The starting design was a 65-residue helical minibinder, set against a DcrB-related protein from a Thermoleophilia bacterium.

Target sequence: MQKLRANDYEVNFLEGWRDASQVVLIGPERPVFTPNVQIHREPLPELELDAFFREQRSELAGLDGFRLLEHGDKLLGGQKALYHAYSWELPNQPGIRLRQLQYATSHAGTLFTITCSALEQDWEQVEAGFEMTLAGFAWV

Starting binder: MRKKLSKEEIEKIISILEEIAKQVKTKRLFILYVHDMLFLYGRADPPSAEEILRRAAEIIERYFR

The binder's first helix rested on the target loop around P91. Its second lay across the target's strands, near Q38, W88 and Q100, and the turn between the two held target E59. A loop after the second helix made backbone hydrogen bonds with target residues 31 to 34.

Every structure and outcome here was computed, with none measured in an experiment. Each round made a few swaps in the binder and compared the result with the running best, initially the starting design.

## Round 1: H35N+Y41P

Binder H35 hydrogen-bonded to target Q38, while Y41 bonded to the backbone of target V32 and to Q93. With H35N+Y41P, the binder was predicted to grip the target worse. N35 kept its partner and added target Q22, but P41 made only glancing contact. Proline has no backbone NH to donate, which may explain the lost pairing with V32.

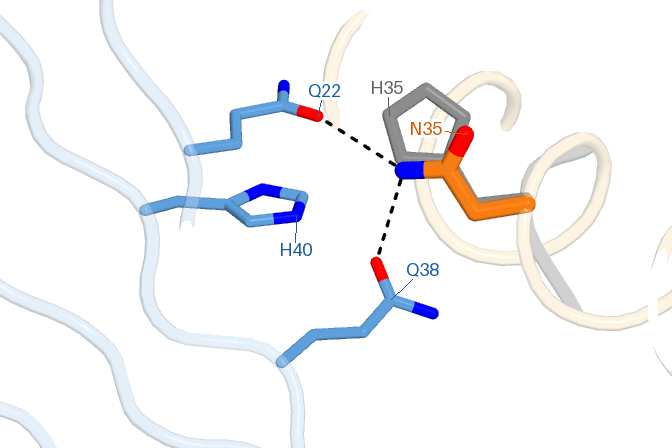
H35N near target Q22, Q38 and H40, with the old side chain gray, the new one orange and target residues blue. Throughout, dashed lines are the polar contacts of just the one model drawn; the description keeps to bonds found in a majority of the models.

## Round 2: M1Y+I20M

The backbone of binder M1 bonded to target E29, and I20 sat against target W88 and P91. The pair of swaps came out as destabilizing for predicted binding. Y1 found no lasting partner, and although M20 kept both neighbors, binder Q23 and V24 each lost a contact. Flexible methionine may have braced this corner less well than branched isoleucine.

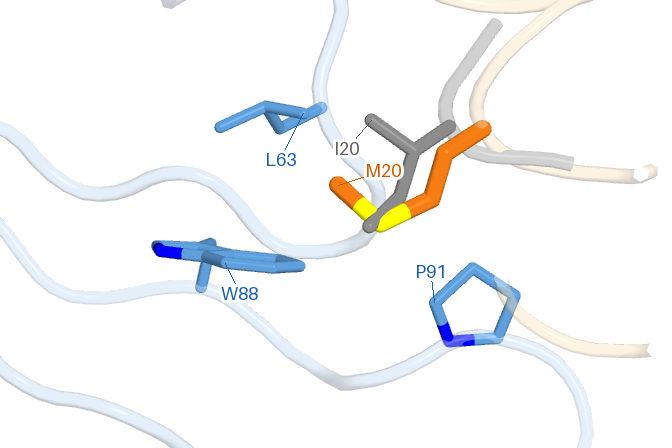
I20M beside target L63, W88 and P91.

## Round 3: V24A+L29D

Binder V24 and L29 both leaned on target E59, and L29 also touched L60. Predicted binding worsened sharply, and the variant had no reliable pose. Aspartate probably put a negative charge beside E59 where a hydrophobic side chain had fitted, though shrinking V24 could also have mattered.

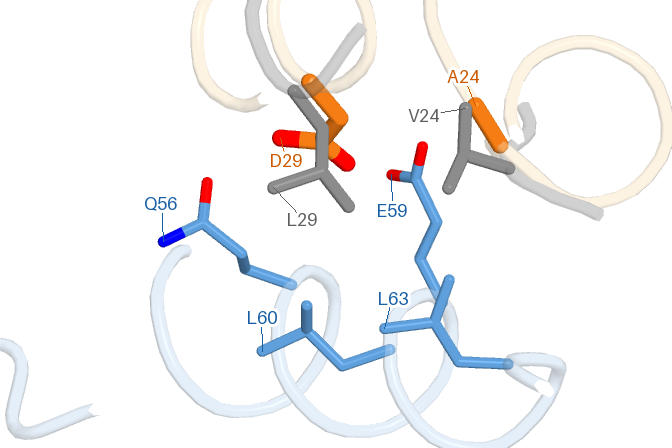
L29D and V24A laid onto the earlier design's pose, with target Q56, E59, L60 and L63.

## Round 4: Q23N+L32S

Binder Q23 touched target L63 and hydrogen-bonded to D64, while L32 rested on target T115. The modelled grip was weaker. N23 no longer bonded to D64, and S32 held no consistent contact. Both replacements were shorter, and likely lacked the reach.

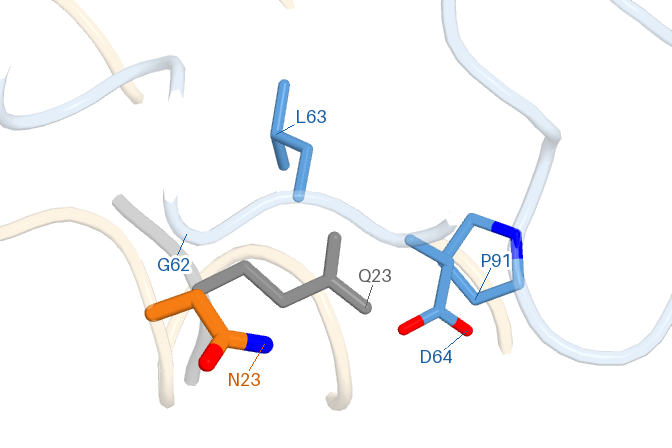
Q23N near target G62, L63, D64 and P91.

## Round 5: I16F+R28Q

Binder I16 nestled against target P91 and Q93. R28 formed a salt bridge with target E42 and lay against F52. The change was strongly destabilizing in the prediction, leaving no dependable pose. Glutamine could not supply the charge pairing, and phenylalanine may have crowded the target loop.

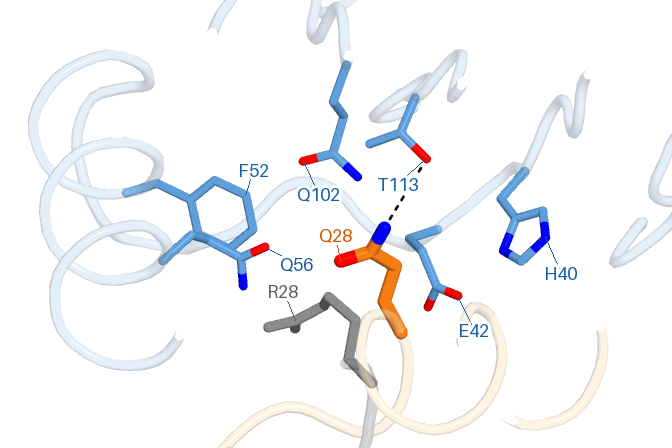
R28Q among target H40, E42, F52, Q56, Q102 and T113.

## Round 6: K12I+L40F

Binder K12 only grazed target Q93, and L40 touched target L90. Predicted binding improved, and this became the running best. I12 stayed marginal, but F40 spread across target V32, L90, Q93 and I96. The larger ring probably covered this mostly hydrophobic patch more fully, although it was not tested alone.

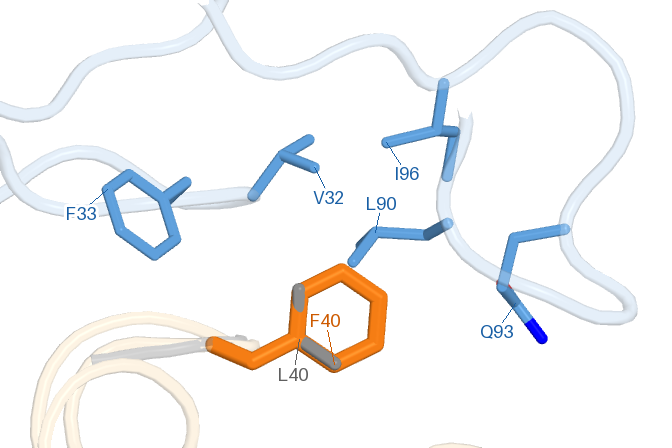
L40F with target V32, F33, L90, Q93 and I96.

## Round 7: T26L+G42K

Binder T26 held target E59 through both side chain and backbone, and G42 made backbone bonds to target P31 and T34. This binder was expected to grip far worse, and could not be placed with confidence. Leucine lacks threonine's hydroxyl, and the close backbone approach at position 42 may have left little room for a side chain.

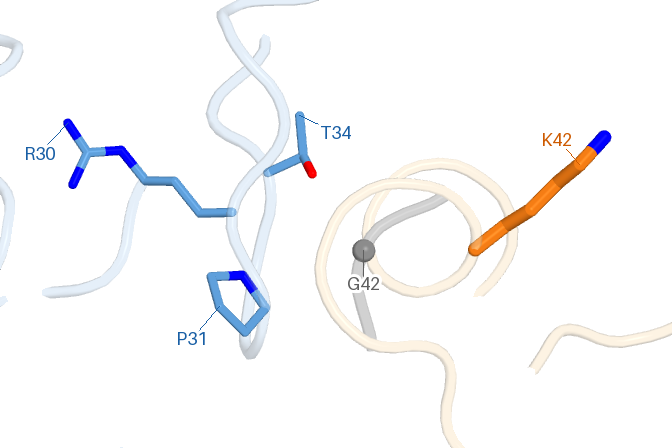
G42K laid onto the earlier design's pose, beside target R30, P31 and T34.

## Round 8: L32M+R43Q

Binder L32 now touched target Q38, H40 and T115, and R43 formed a salt bridge with target E29. The computed verdict was destabilizing. M32 only brushed target Y86 and Q102, Q43 gave up the salt bridge, and binder H35 lost its hydrogen bonds. Neither newcomer seemed to replace what had been removed.

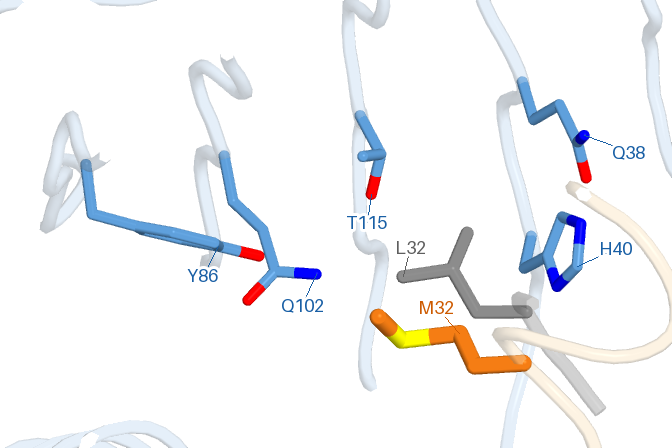
L32M among target Q38, H40, Y86, Q102 and T115.

## Round 9: M1T+L32E

Binder M1 bonded to target E29 through its backbone, and L32 lay on the target's strands at Q38, H40 and T115. Modelled binding worsened greatly. T1 still bonded to E29, but E32 landed close to target E42. Repulsion between the two acids was the likely cause, and neighboring binder Y33 lost contacts too.

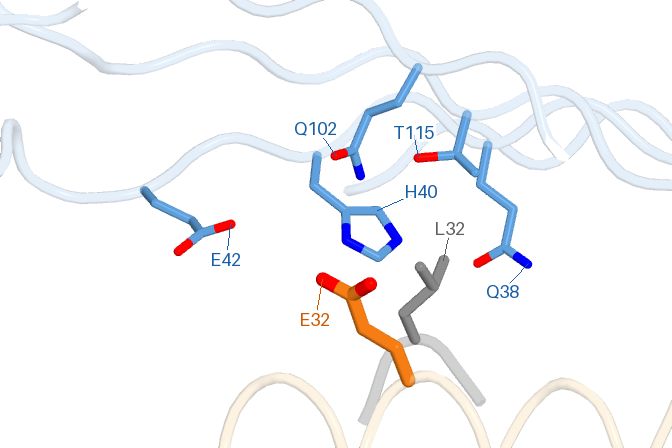
L32E with target Q38, H40, E42, Q102 and T115.

## Round 10: Y33F+H35D

Binder Y33 sat among target L60, L63 and W88 and hydrogen-bonded to Y86 and Q100. H35 by now bonded to both target Q22 and Q38. The predicted hold on the target loosened. F33 kept the hydrophobic contacts but had no hydroxyl to bond with, and D35 hardly engaged. Losing polar links at both positions, with nothing comparable in return, may account for the drop.

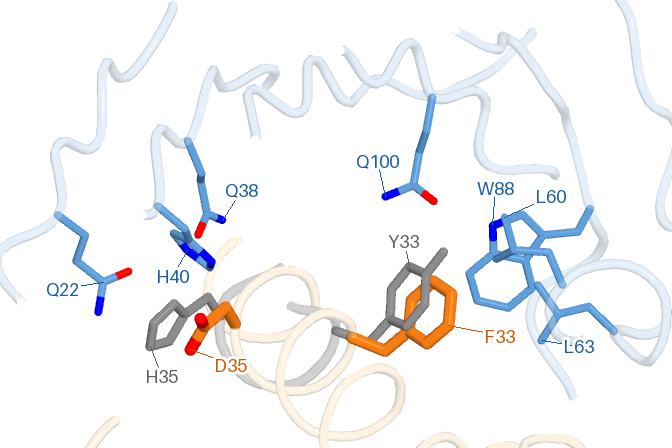
Y33F and H35D with target Q22, Q38, H40, L60, L63, W88 and Q100.

## Round 11: Q23R+H35N

Binder Q23 hydrogen-bonded to target D64, and H35 to target Q22 and Q38. These swaps were predicted to stabilize binding and were carried forward. R23 lay along target G62, L63 and D64 and formed a salt bridge with D64, while N35 preserved histidine's contacts. A long, positive side chain reaching an acid was the likelier source of the gain. The result also pointed toward proline as the trouble in round 1.

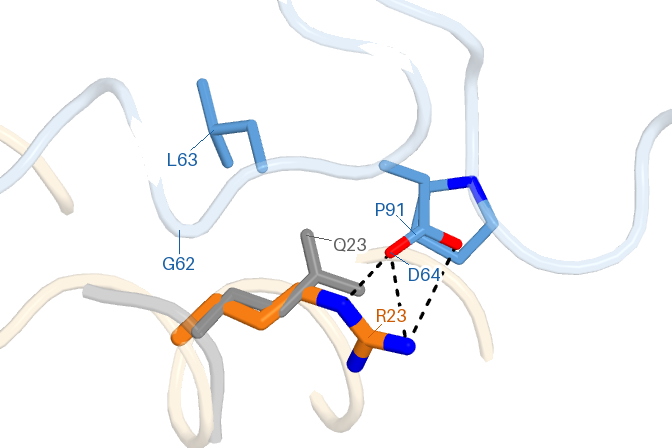
Q23R beside target G62, L63, D64 and P91.

## Round 12: L32Q+D36Q

Binder L32 still touched target Q38, H40 and T115. D36 rested on target F33 and bonded to N36, Q38 and Q100. Binding worsened in the prediction. Q32 made only faint contact, while binder Q36 bonded to target N36 and S117 but let go of F33, Q38 and Q100. Glutamine may have been too long for position 36.

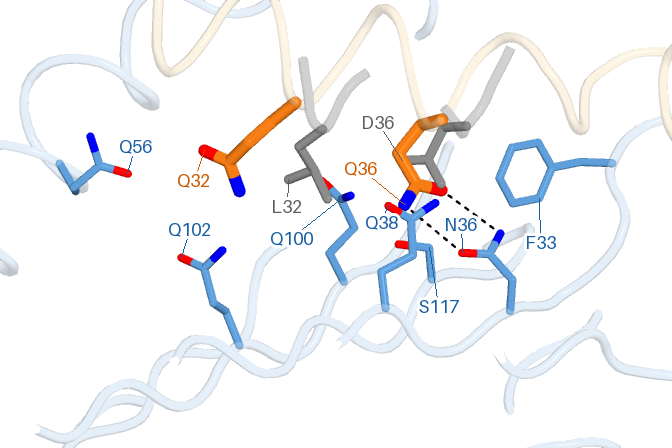
D36Q and L32Q with target F33, N36, Q38, Q56, Q100, Q102 and S117.

## Round 13: V24L+L32F

Binder V24 leaned on target E59, and L32 sat over the strands near target Q38. The expected grip was far weaker, with no trustworthy pose. Both swaps added bulk, so crowding was plausible, but there were no contacts to show where.

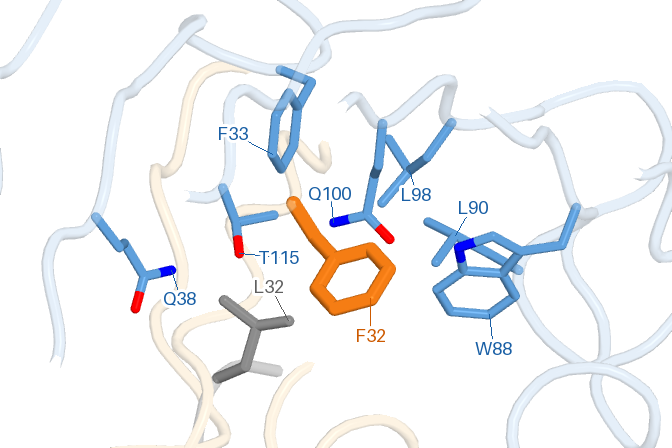
L32F laid onto the earlier design's pose, with target F33, Q38, W88, L90, L98, Q100 and T115.

## Round 14: L32Q+Y33L+D36T+P47E

Binder L32, Y33 and D36 formed the middle of the interface, touching target Q38, Y86, W88 and Q100 among others. P47, in the third helix, had no regular partner. The combination was computed to be stabilizing and became the running best.

Q32 now hydrogen-bonded to target Y86 and Q102, L33 kept L63 and W88, and T36 touched F33 and bonded to Q100. E47 stayed clear of the target. Since L32Q had also appeared in round 12, its value seemed to depend on its neighbors. Replacing tyrosine with the smaller leucine may have freed Y86 for the glutamine.

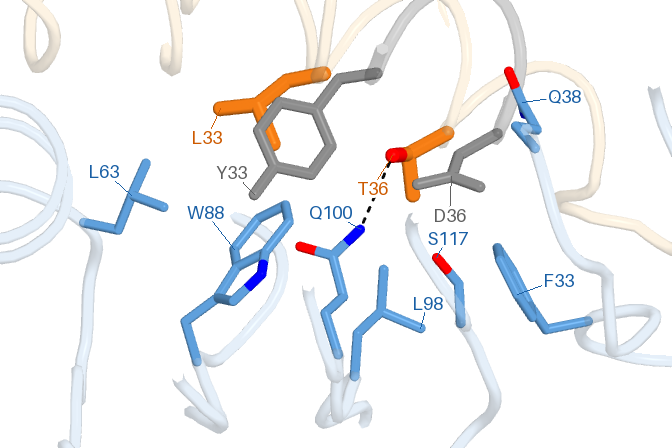
D36T and Y33L with target F33, Q38, L63, W88, L98, Q100 and S117.

## Round 15: I16L+F39Q

Binder I16 touched target P91 and Q93, while F39 covered target V24, I26, F33, T34 and N36. Predicted binding fell steeply. L16 shifted to L90 and P91, and Q39 retained only N36. Binder Y41 also lost its backbone bond to target V32. The aromatic ring had probably both covered a hydrophobic patch and steadied the following loop.

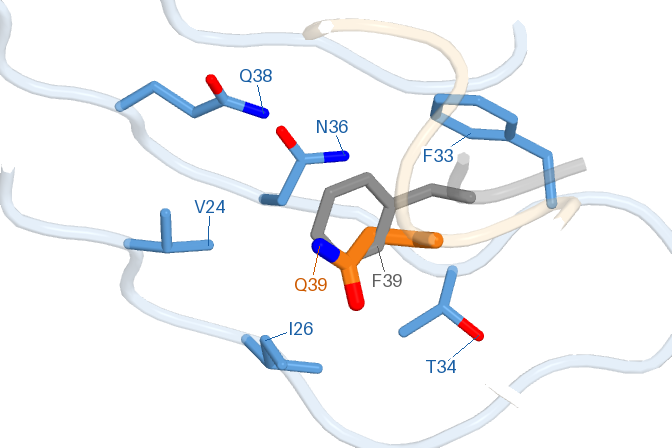
F39Q over target V24, I26, F33, T34, N36 and Q38.

## Round 16: R2E+K25E+F39N+R43I

Binder R2 skimmed target E29, K25 held E59 with a backbone bond, F39 covered its broad patch, and R43 touched I26. This binder was modelled as gripping much worse. E25 and I43 kept the old contacts and E2 had none, while N39 scarcely reached the patch. Losing the ring was again the leading suspect, though the added negative charge might have hurt near the target's acids.

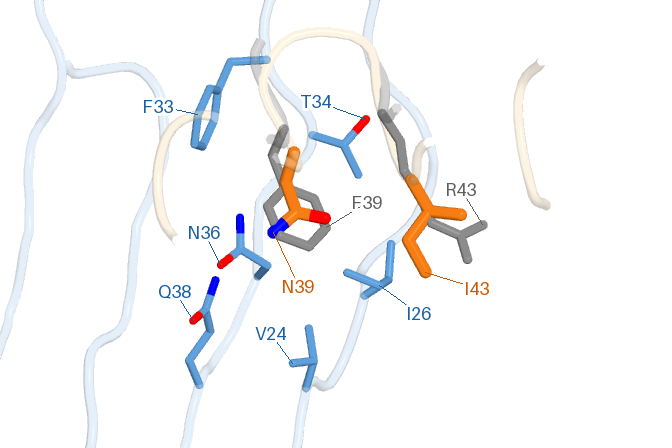
F39N and R43I with target V24, I26, F33, T34, N36 and Q38.

## Round 17: R23M+K25L+T36A+G42N

Binder R23 paired with target D64, K25 held E59, T36 bonded to Q100, and G42 met the backbone of P31 and T34. The prediction was one of heavy destabilization. L25 kept its contacts, but M23 lost the salt bridge and A36 the hydrogen bond. N42 bonded to target E29 and T34 at the expense of the backbone pairing. Several polar anchors went at once, and any could have contributed.

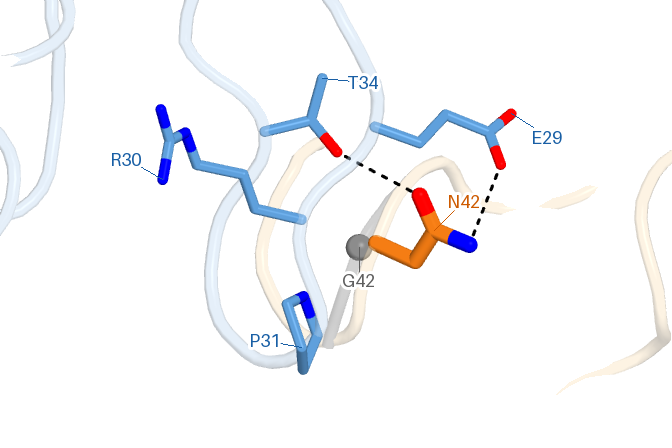
G42N beside target E29, R30, P31 and T34.

## Round 18: I16H+T36N

Binder I16 rested on target P91 and Q93, and T36 touched target F33 and bonded to Q100. Computed binding worsened sharply, and the pose was uncertain. Histidine may have suited the proline surface poorly, and asparagine lacks threonine's methyl group, but neither explanation could be checked against contacts.

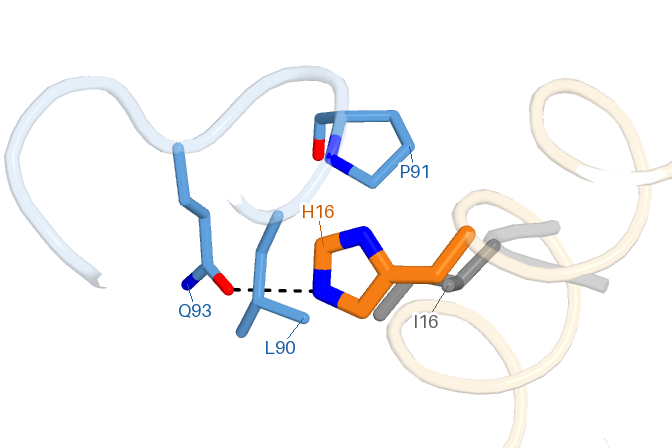
I16H near target L90, P91 and Q93.

## What this target wants

The best design came from round 14, carrying K12I+Q23R+L32Q+Y33L+H35N+D36T+L40F+P47E. It had a confident modelled interface and was predicted to bind far better than the start.

Final binder: MRKKLSKEEIEIIISILEEIAKRVKTKRLFIQLVNTMLFFYGRADPESAEEILRRAAEIIERYFR

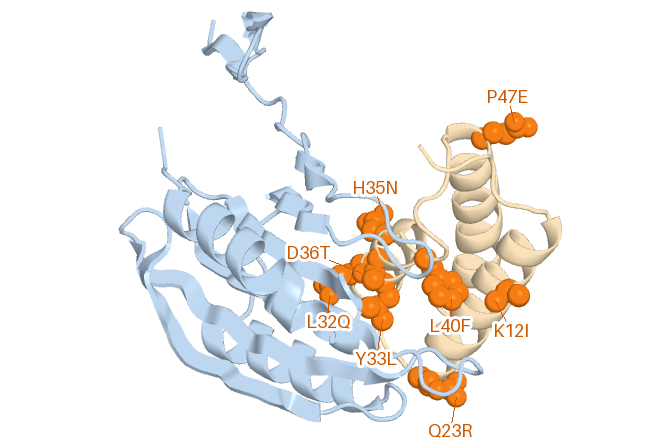
The whole final complex, with the target pale blue, the binder pale orange and side chains that differ from the start as orange spheres.

Because swaps always came in groups, the evidence for any one position is indirect. The predictions favor hydrophobic anchors at both ends of the site: isoleucines at binder 16 and 20 against target P91, and phenylalanines at binder 39 and 40 on the patches around target I26 and L90. They also favor arginines at binder 23 and 28, facing target D64 and E42, and binder V24, T26 and L29 around target E59.

In the middle, the preferred arrangement combines binder Q32, bonding to target Y86 and Q102, with L33 against W88 and a compact T36 bonding to Q100. Binder N35 sits by target Q38, and G42 allows close backbone pairing with the target loop.

The predictions argue against acids at binder 29 or 32, small polar replacements for F39, rings at 16, proline at 41 and side chains at 42.